The antibody fragment in this study covered a mixed surface of its target, an inhibitor I9 domain-containing protein from Rhizoctonia solani: a few strands and the neighbouring loops, where hydrophobic and charged side chains lay close together. All structures were computed, and every effect reported here is a prediction from a modelled interface, with nothing measured.

Target sequence: MQASGRVPISRAGDSAIPGTYIVTLKPDCNLKSHLDSMKQTHQDATPSQFQVIHEFDILKGYQAKLGGPVLDHLTQRNDVKAIVEERRGTLDGIDALDGGY

Starting heavy-chain and light-chain variable domains: VH: EVKLVESGGGLVQPGGSLKLSCATSGFTFSSYNMYWVRQNSEKRLEWVAFISSSGSKIFYADIVKGRFTISRDNAKNTLYLQMSRLKSEDTAMYYCTRAMSHLGESYFYYGYLADWGQGTLVTVSA VL: DIQMTQTTSSLSASLGDRVTISCRASQDVVIFLNWYQQKPDGTVKLLIFYDYILQSGVPSRFSGSGSGTDYSLTISNLEQEDIATYFCQQSLLLPITFGGGTKLEIL

Predicted complex (target, then binder):
Amino acid sequence: MQASGRVPISRAGDSAIPGTYIVTLKPDCNLKSHLDSMKQTHQDATPSQFQVIHEFDILKGYQAKLGGPVLDHLTQRNDVKAIVEERRGTLDGIDALDGGY
Amino acid sequence: EVKLVESGGGLVQPGGSLKLSCATSGFTFSSYNMYWVRQNSEKRLEWVAFISSSGSKIFYADIVKGRFTISRDNAKNTLYLQMSRLKSEDTAMYYCTRAMSHLGESYFYYGYLADWGQGTLVTVSA
Amino acid sequence: DIQMTQTTSSLSASLGDRVTISCRASQDVVIFLNWYQQKPDGTVKLLIFYDYILQSGVPSRFSGSGSGTDYSLTISNLEQEDIATYFCQQSLLLPITFGGGTKLEIL
């Protein structure tokens, strides 16, 4: 148990896609339960504050628009592993669907 | 079964050229990003080049820019690396690798190297 | 560029042991940390991708963990075929970069 157990937000700086984040969960956690809890807690949030864009298939995580108190809540949750500000890579114009099967 | 088979390595003098090939089978080649990765005599692994599944995006490590050209022929299921103006520090085992990602649109080029060939040795010496 | 450091270059252990191999990144790589095994004959295969996800066909005695800049590969119940060199690799940013490797030998 950490005395200051906040999950840091990995910021993208000048490469940021503002307001969009990737959230990953710890491997022993349930994504559906996490999202249900978030939706209940933030049921009056605007879409810019909380809107799930994409849930990942093989990784417990999602892409979402997040803002203000929703982001702050995520940094304090016991089930969150990482919070990453979405970014334009150095590869501008990257093929988004490469590597499927 | 996935197979990646590199060829075209050999001994070459500084300033020389070689073209490496990687023949692939067992997967839909045109659907996957590909990398060249090399391992030098100190056993360090270094990224060399990347090419997207369509060939529309190509990136190089700084140390090979302007000297190496990655390409692919999706009809022949083959990846290539044209190397020119070779230097002694280019001496390495060159691996062809298939990248994979399952994280959606924004992250495919950050993929992991799911399959590796056996490598082809390039030796650059006077 | 993101530098990957494996400070232990060589490690010896006995059959049946639990072994942990460490990897440190020069900046936060979040979950974009992968592990590879290179056998003595030079063949390389993926063990773990995205921090902790086990590649199909890899024995469950392999596991990954970590966060931020610090990551580990753990091999429980060490077996003879685990003699290899182990590399970490980040895929957050280009250039993708590898650690220097940790060679595992069995006593």

Residues are numbered sequentially along each chain. At the start, heavy-chain CDR-H3 reached target Ile22, Phe56, Ile58, Glu86 and Leu91. Light-chain Val30 rested on target Val84, and light-chain Asp51 formed a salt bridge with target Lys81. Each design was made from, and compared with, the best so far, called the incumbent.

The heavy-chain Phe59Asn variant showed essentially unchanged predicted binding. In CDR-H2, the small amide lay against target Leu91 as the ring had done, while a shifted pose let heavy-chain Tyr110 hydrogen bond to target Thr90. An aromatic ring seemed dispensable here, and the starting design remained the incumbent.

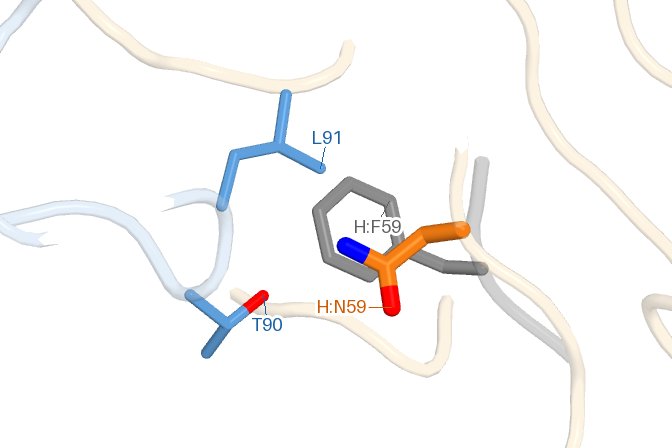
Heavy-chain Phe59Asn near target Thr90 and Leu91, with the old side chain in gray, the new one in orange and target residues in blue. The close-ups each come from a single predicted structure, whose polar contacts are dashed; some don't hold up in repeat predictions, and the text doesn't count them.

When light-chain Leu92Phe and Leu93Asn were introduced, the modelled complex was much tighter. Of these CDR-L3 leucines, the first had only grazed target Arg87 and the second had made no lasting contact. Now Phe92 packed against the arginine with a backbone hydrogen bond, Asn93 hydrogen bonded to it, and heavy-chain Tyr109 joined them as the pose moved. Arginine's flat, hydrogen-donating head suits rings and polar acceptors, which may explain the gain. Both mutations entered the incumbent, their separate contributions unknown.

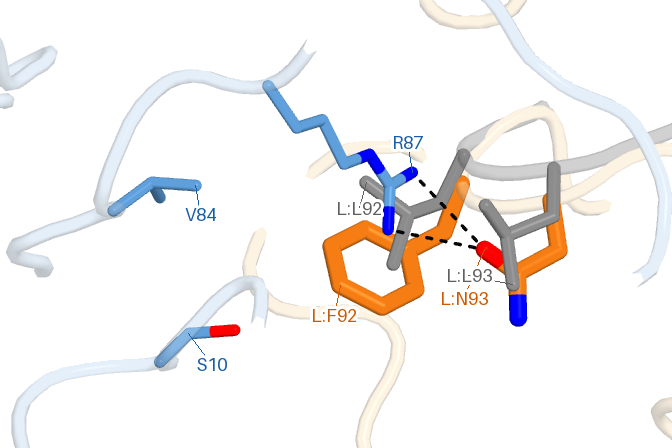
Light-chain Leu92Phe and Leu93Asn with target Ser10, Val84 and Arg87.

With heavy-chain Tyr110Pro and light-chain Phe92Leu, the complex was expected to be far less stable. Tyr110, in CDR-H3, had packed on target Arg87 and hydrogen bonded to it, whereas proline did neither. Leu92 still touched the arginine, but its backbone hydrogen bond vanished, as did the bond from light-chain Asn93. Dismantling this cluster was the likely cause, and the pair was rejected.

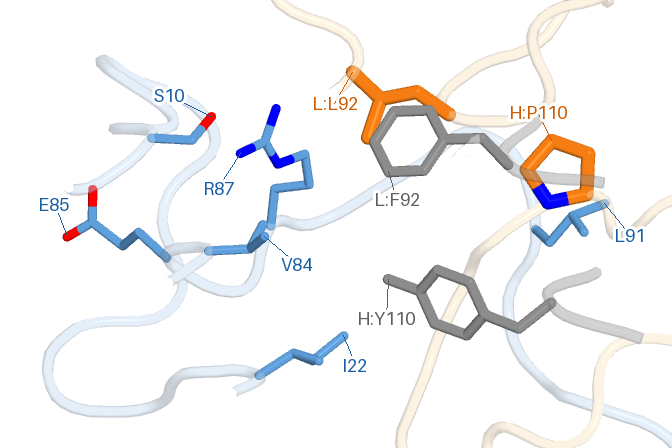
Light-chain Phe92Leu and heavy-chain Tyr110Pro with target Val84, Glu85 and Arg87.

Carrying heavy-chain Ser56Leu and light-chain Val30Leu, the binder formed a predicted interaction far weaker than the incumbent's. Ser56 in CDR-H2 had made no regular contact, while Val30 in CDR-L1 had rested on target Val84. A longer side chain might have crowded that spot, but the variant could not be placed reliably, leaving no contacts to explain the result. Neither mutation was kept.

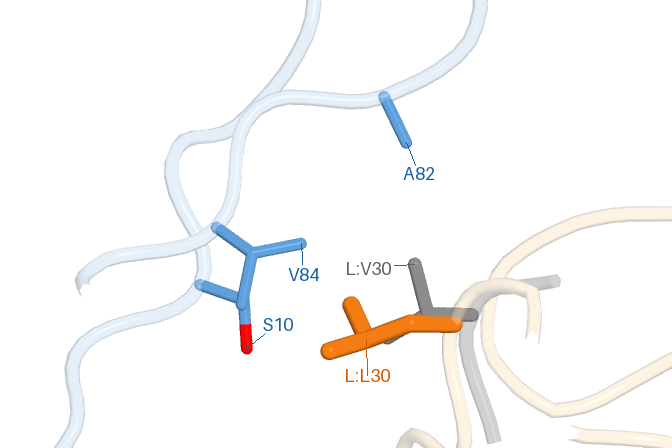
Light-chain Val30Leu with target Ser10, Ala82 and Val84.

The heavy-chain Ser53Glu variant was predicted to bind about as strongly as the incumbent. Neither side chain at this CDR-H2 position engaged the target consistently, although the pose shifted. The added charge apparently had no partner, and serine stayed.

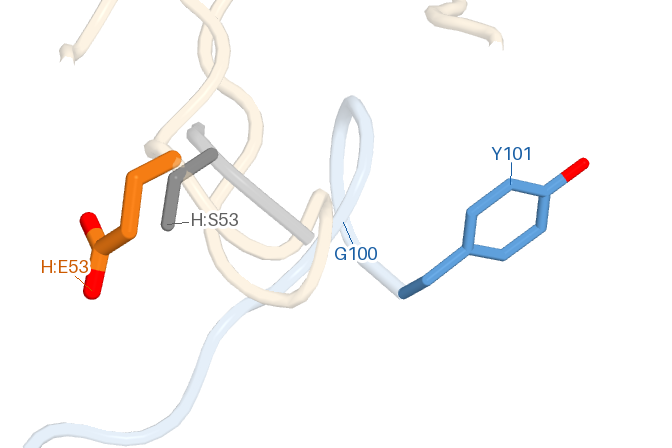
Heavy-chain Ser53Glu with target Gly100 and Tyr101.

Put simply, heavy-chain Tyr110Gln made the modelled binder stick much less tightly. Glutamine reproduced neither the tyrosine's packing nor its hydrogen bond with target Arg87, and light-chain Phe92 lost its backbone bond to that residue. New light-chain contacts with target Leu25, Lys81 and Val84 did not compensate. This single mutation isolated the importance of Tyr110 and suggested that polarity could not substitute for its ring. The tyrosine was retained.

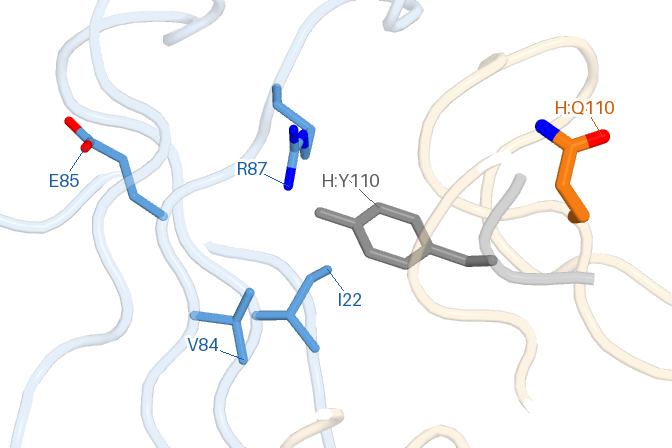
Heavy-chain Tyr110Gln with target Ile22, Val84, Glu85 and Arg87.

The heavy-chain Lys57Trp variant showed little change in computed binding. The CDR-H2 lysine had been free of the target, whereas tryptophan, in an altered pose, lay against target Leu91, Ile94 and Tyr101. The added packing brought no evident benefit, for reasons the contacts did not reveal, and the incumbent stood.

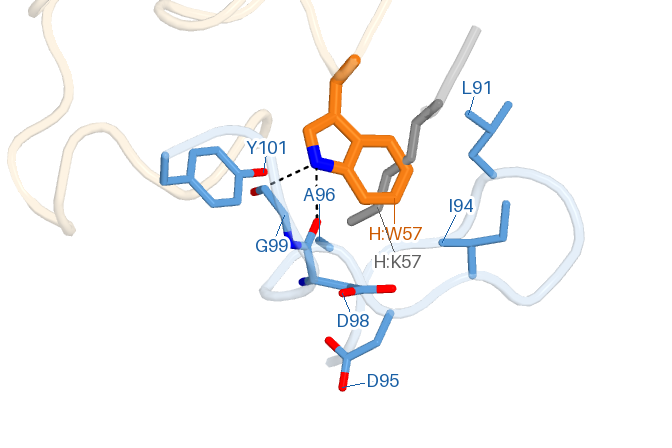
Heavy-chain Lys57Trp with target Leu91, Ile94 and Tyr101.

When heavy-chain Leu103Pro and light-chain Leu94Ala were introduced, the predicted complex was weaker. Proline gave up the CDR-H3 leucine's contact with target Phe56, and heavy-chain Tyr109 slipped off target Arg87. In CDR-L3, Leu94 had no longer been in steady contact, and alanine merely brushed target Thr90. Lost hydrophobic packing or a distorted loop could account for the decline, though the mutations were not separated. Both were dropped.

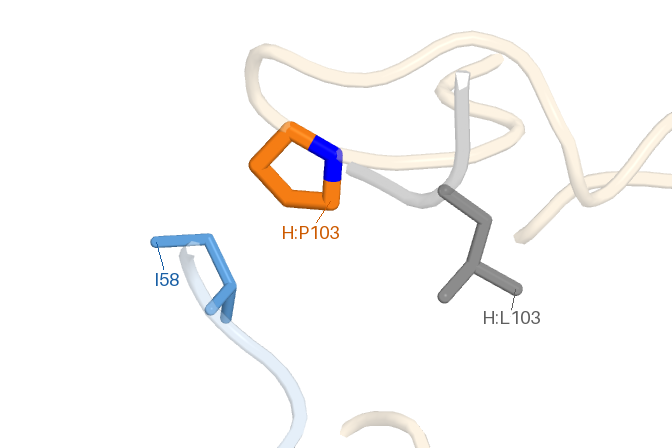
Heavy-chain Leu103Pro with target Ile58, the old binder laid onto the new pose.

With heavy-chain Lys57Ser and Tyr109Gly, the complex was expected to be about as stable as before. Position 57 stayed clear of the target. Glycine removed the packing and hydrogen bond between Tyr109 and target Arg87, and heavy-chain Tyr107 stopped packing on target Glu86. The contacts did not explain this tolerance, but Tyr109 appeared less critical than Tyr110. The incumbent was unchanged.

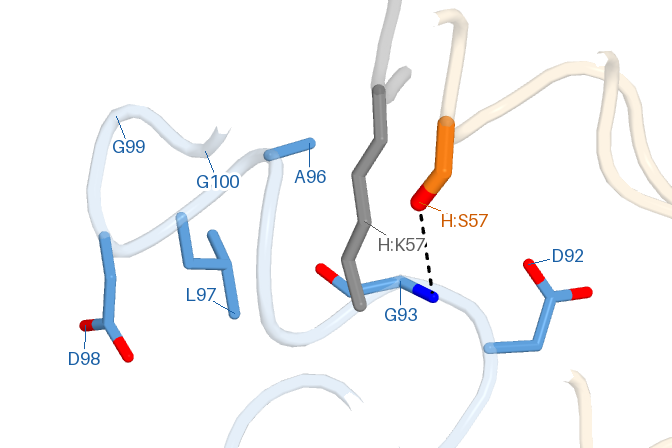
Heavy-chain Lys57Ser with target Asp92, Gly93 and Ala96.

Carrying heavy-chain Ser56Gly and light-chain Ile31Leu, the binder roughly matched the incumbent in the prediction. Glycine just reached target Asp95, where serine had made no lasting contact. In CDR-L1, leucine preserved the isoleucine's packing on target Thr24 and Leu59, though not on Lys81. Similar hydrophobic bulk seemed sufficient, but neither mutation was adopted.

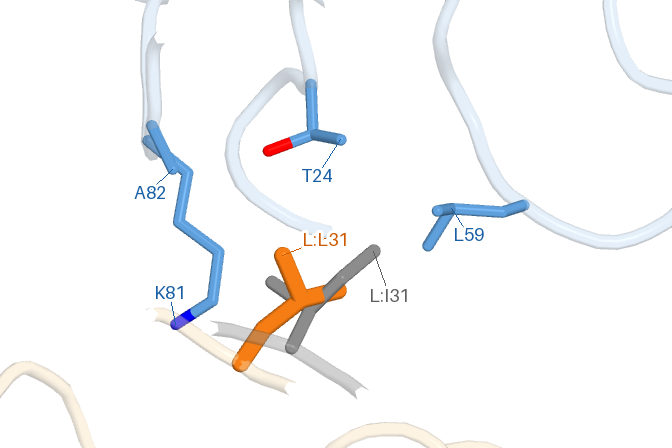
Light-chain Ile31Leu with target Thr24, Leu59 and Lys81.

The heavy-chain Ser53Asp variant was predicted to bind much as the incumbent did. Like serine and glutamate, aspartate found no stable partner, although a change in pose brought heavy-chain Phe59 against target Thr90. Position 53 seemed to lie outside the working interface, and serine again stayed.

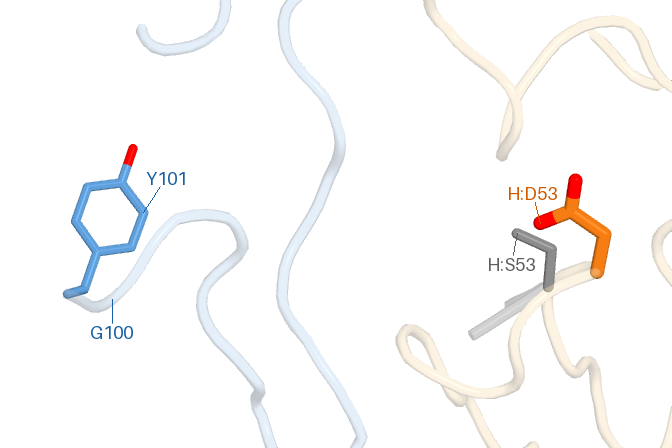
Heavy-chain Ser53Asp with target Gly100 and Tyr101.

Heavy-chain Lys57Ser and Tyr107Arg together made the modelled binder stick more tightly. In CDR-H3, Tyr107 had packed on target Glu86 and hydrogen bonded to it; in the shifted pose, arginine formed a salt bridge instead. Position 57 made no steady contact before or after. Charge pairing was the plausible source of the gain, although neither mutation was tested alone. Both passed into the incumbent.

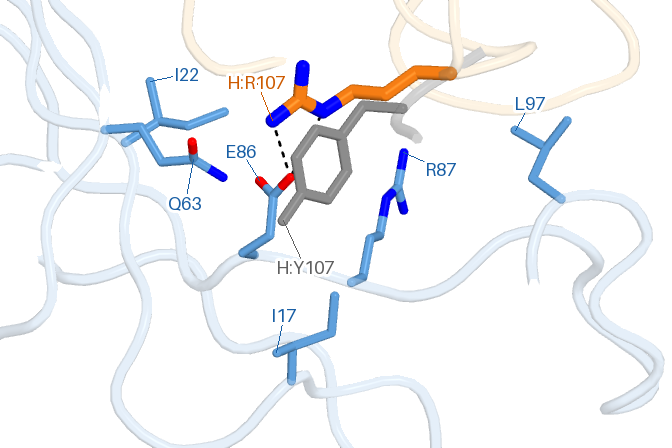
Heavy-chain Tyr107Arg with target Ile22, Glu86 and Arg87.

The heavy-chain Arg107Pro variant showed reduced predicted binding. The salt bridge to target Glu86 disappeared. Heavy-chain Tyr110 also lost its hydrogen bond to target Arg87, and heavy-chain Tyr109 left target Gly89, while target Leu59 exchanged light-chain Ile31 for heavy-chain Leu103. Proline restricts the backbone, so it may have disturbed the loop as well as removing a charge. Arginine was kept.

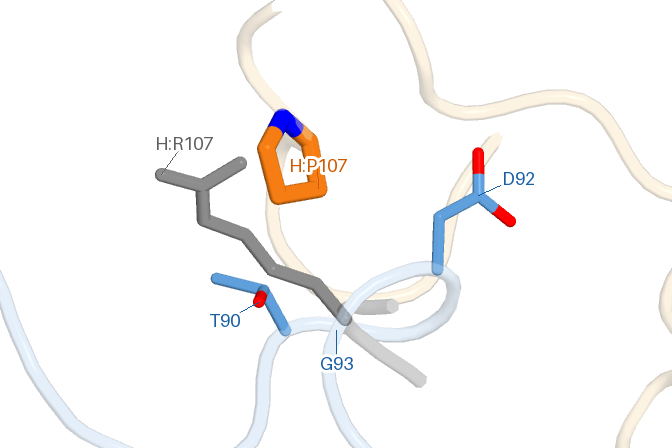
Heavy-chain Arg107Pro with target Thr90, Asp92 and Gly93, the old binder laid onto the new pose.

When heavy-chain His102Glu was introduced, the computed complex was tighter. This CDR-H3 residue continued to pack on target Ile58 and added a hydrogen bond to its backbone, plausibly because a carboxylate is a good acceptor for an exposed amide. Packing also appeared between heavy-chain Leu103 and target Ile22, light-chain Tyr50 and target Leu59, and light-chain Asp51 and target Lys81. The variant became the incumbent.

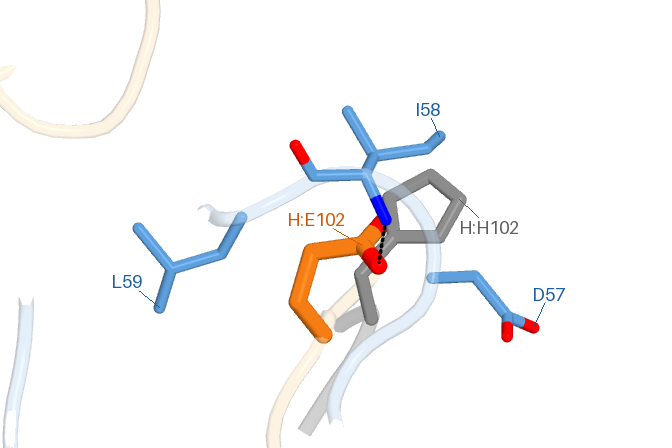
Heavy-chain His102Glu with target Asp57, Ile58 and Leu59.

With heavy-chain Phe108His and light-chain Phe49Met, the expected stability of the complex hardly changed. In CDR-H3, histidine traded packing on target Thr90 for a bond to its backbone and contact with target Gly89. In the framework, methionine only skimmed target Ile58, where phenylalanine had packed. As the pose moved, heavy-chain Glu102 gained contacts with target Phe56 and the Asp57 backbone but approached the like charge of Asp57. Heavy-chain Arg107 lost its salt bridge. Gains and losses may have cancelled, and the incumbent held.

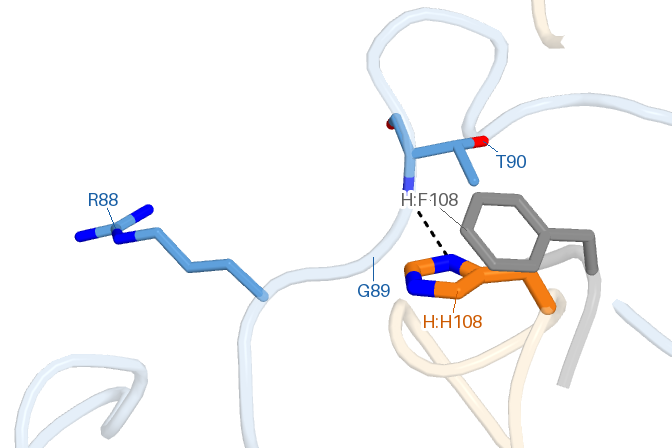
Heavy-chain Phe108His with target Arg88, Gly89 and Thr90.

Carrying heavy-chain Ile58Phe and light-chain Tyr52Arg, the binder formed a much weaker predicted interaction than the incumbent. The CDR-H2 phenylalanine reached target Gly100 and Tyr101, where isoleucine had made no lasting contact. In CDR-L2, however, Tyr52 had packed on target Pro27 and Lys81 and bonded to the target Leu25 backbone. Arginine lost all this and put a positive charge beside Lys81, which also lost its packing with light-chain Asp51 and its bond to the light-chain Gly66 backbone. Repulsion and lost packing were likely causes, though not isolated, and the pair was discarded.

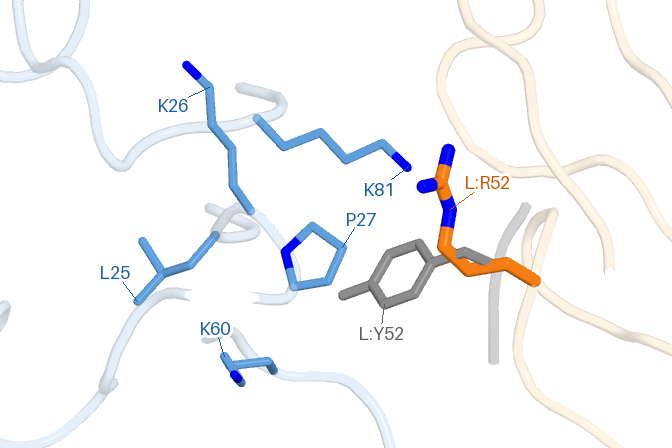
Light-chain Tyr52Arg with target Leu25, Pro27 and Lys81.

The best design overall therefore carried light-chain Leu92Phe and Leu93Asn with heavy-chain Lys57Ser, His102Glu and Tyr107Arg. It was predicted to bind far better than the starting antibody, through a confidently modelled interface in which heavy-chain Ser57 now lay against target Leu91.

Final sequences: VH: EVKLVESGGGLVQPGGSLKLSCATSGFTFSSYNMYWVRQNSEKRLEWVAFISSSGSSIFYADIVKGRFTISRDNAKNTLYLQMSRLKSEDTAMYYCTRAMSELGESRFYYGYLADWGQGTLVTVSA VL: DIQMTQTTSSLSASLGDRVTISCRASQDVVIFLNWYQQKPDGTVKLLIFYDYILQSGVPSRFSGSGSGTDYSLTISNLEQEDIATYFCQQSFNLPITFGGGTKLEIL

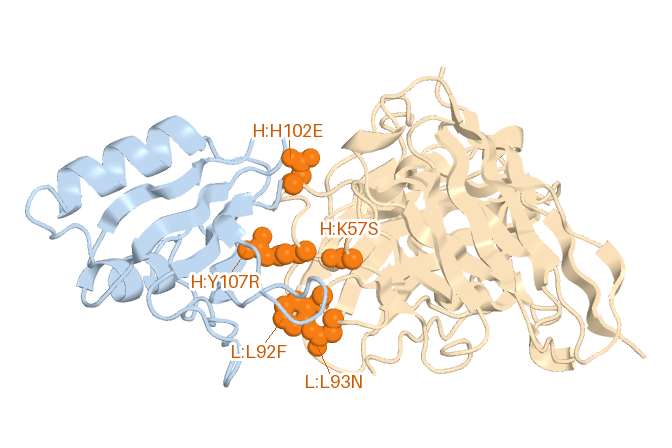
The final complex, with the target in pale blue, the binder in pale orange and side chains that differ from the start as orange spheres.

The predictions favored, above all, surrounding target Arg87 with rings and hydrogen-bonding groups: heavy-chain Tyr110, together with light-chain Phe92 and Asn93. They also favored arginine at heavy-chain 107 opposite target Glu86, and glutamate at heavy-chain 102 beside the target Ile58 backbone. Target Lys81 was well served by light-chain Asp51 and Tyr52, and target Phe56, Leu59 and Val84 by hydrophobic partners such as heavy-chain Leu103 and light-chain Ile31 and Val30.

The changes to avoid, on these predictions, were replacing heavy-chain Tyr110 and putting proline into the contacting stretch of CDR-H3. Positive charge beside target Lys81 and extra bulk at light-chain 30 were also suspect, though each was seen only in a paired mutation. Acids at heavy-chain 53, tryptophan at 57 and asparagine at 59 were tolerated, but offered no predicted advantage.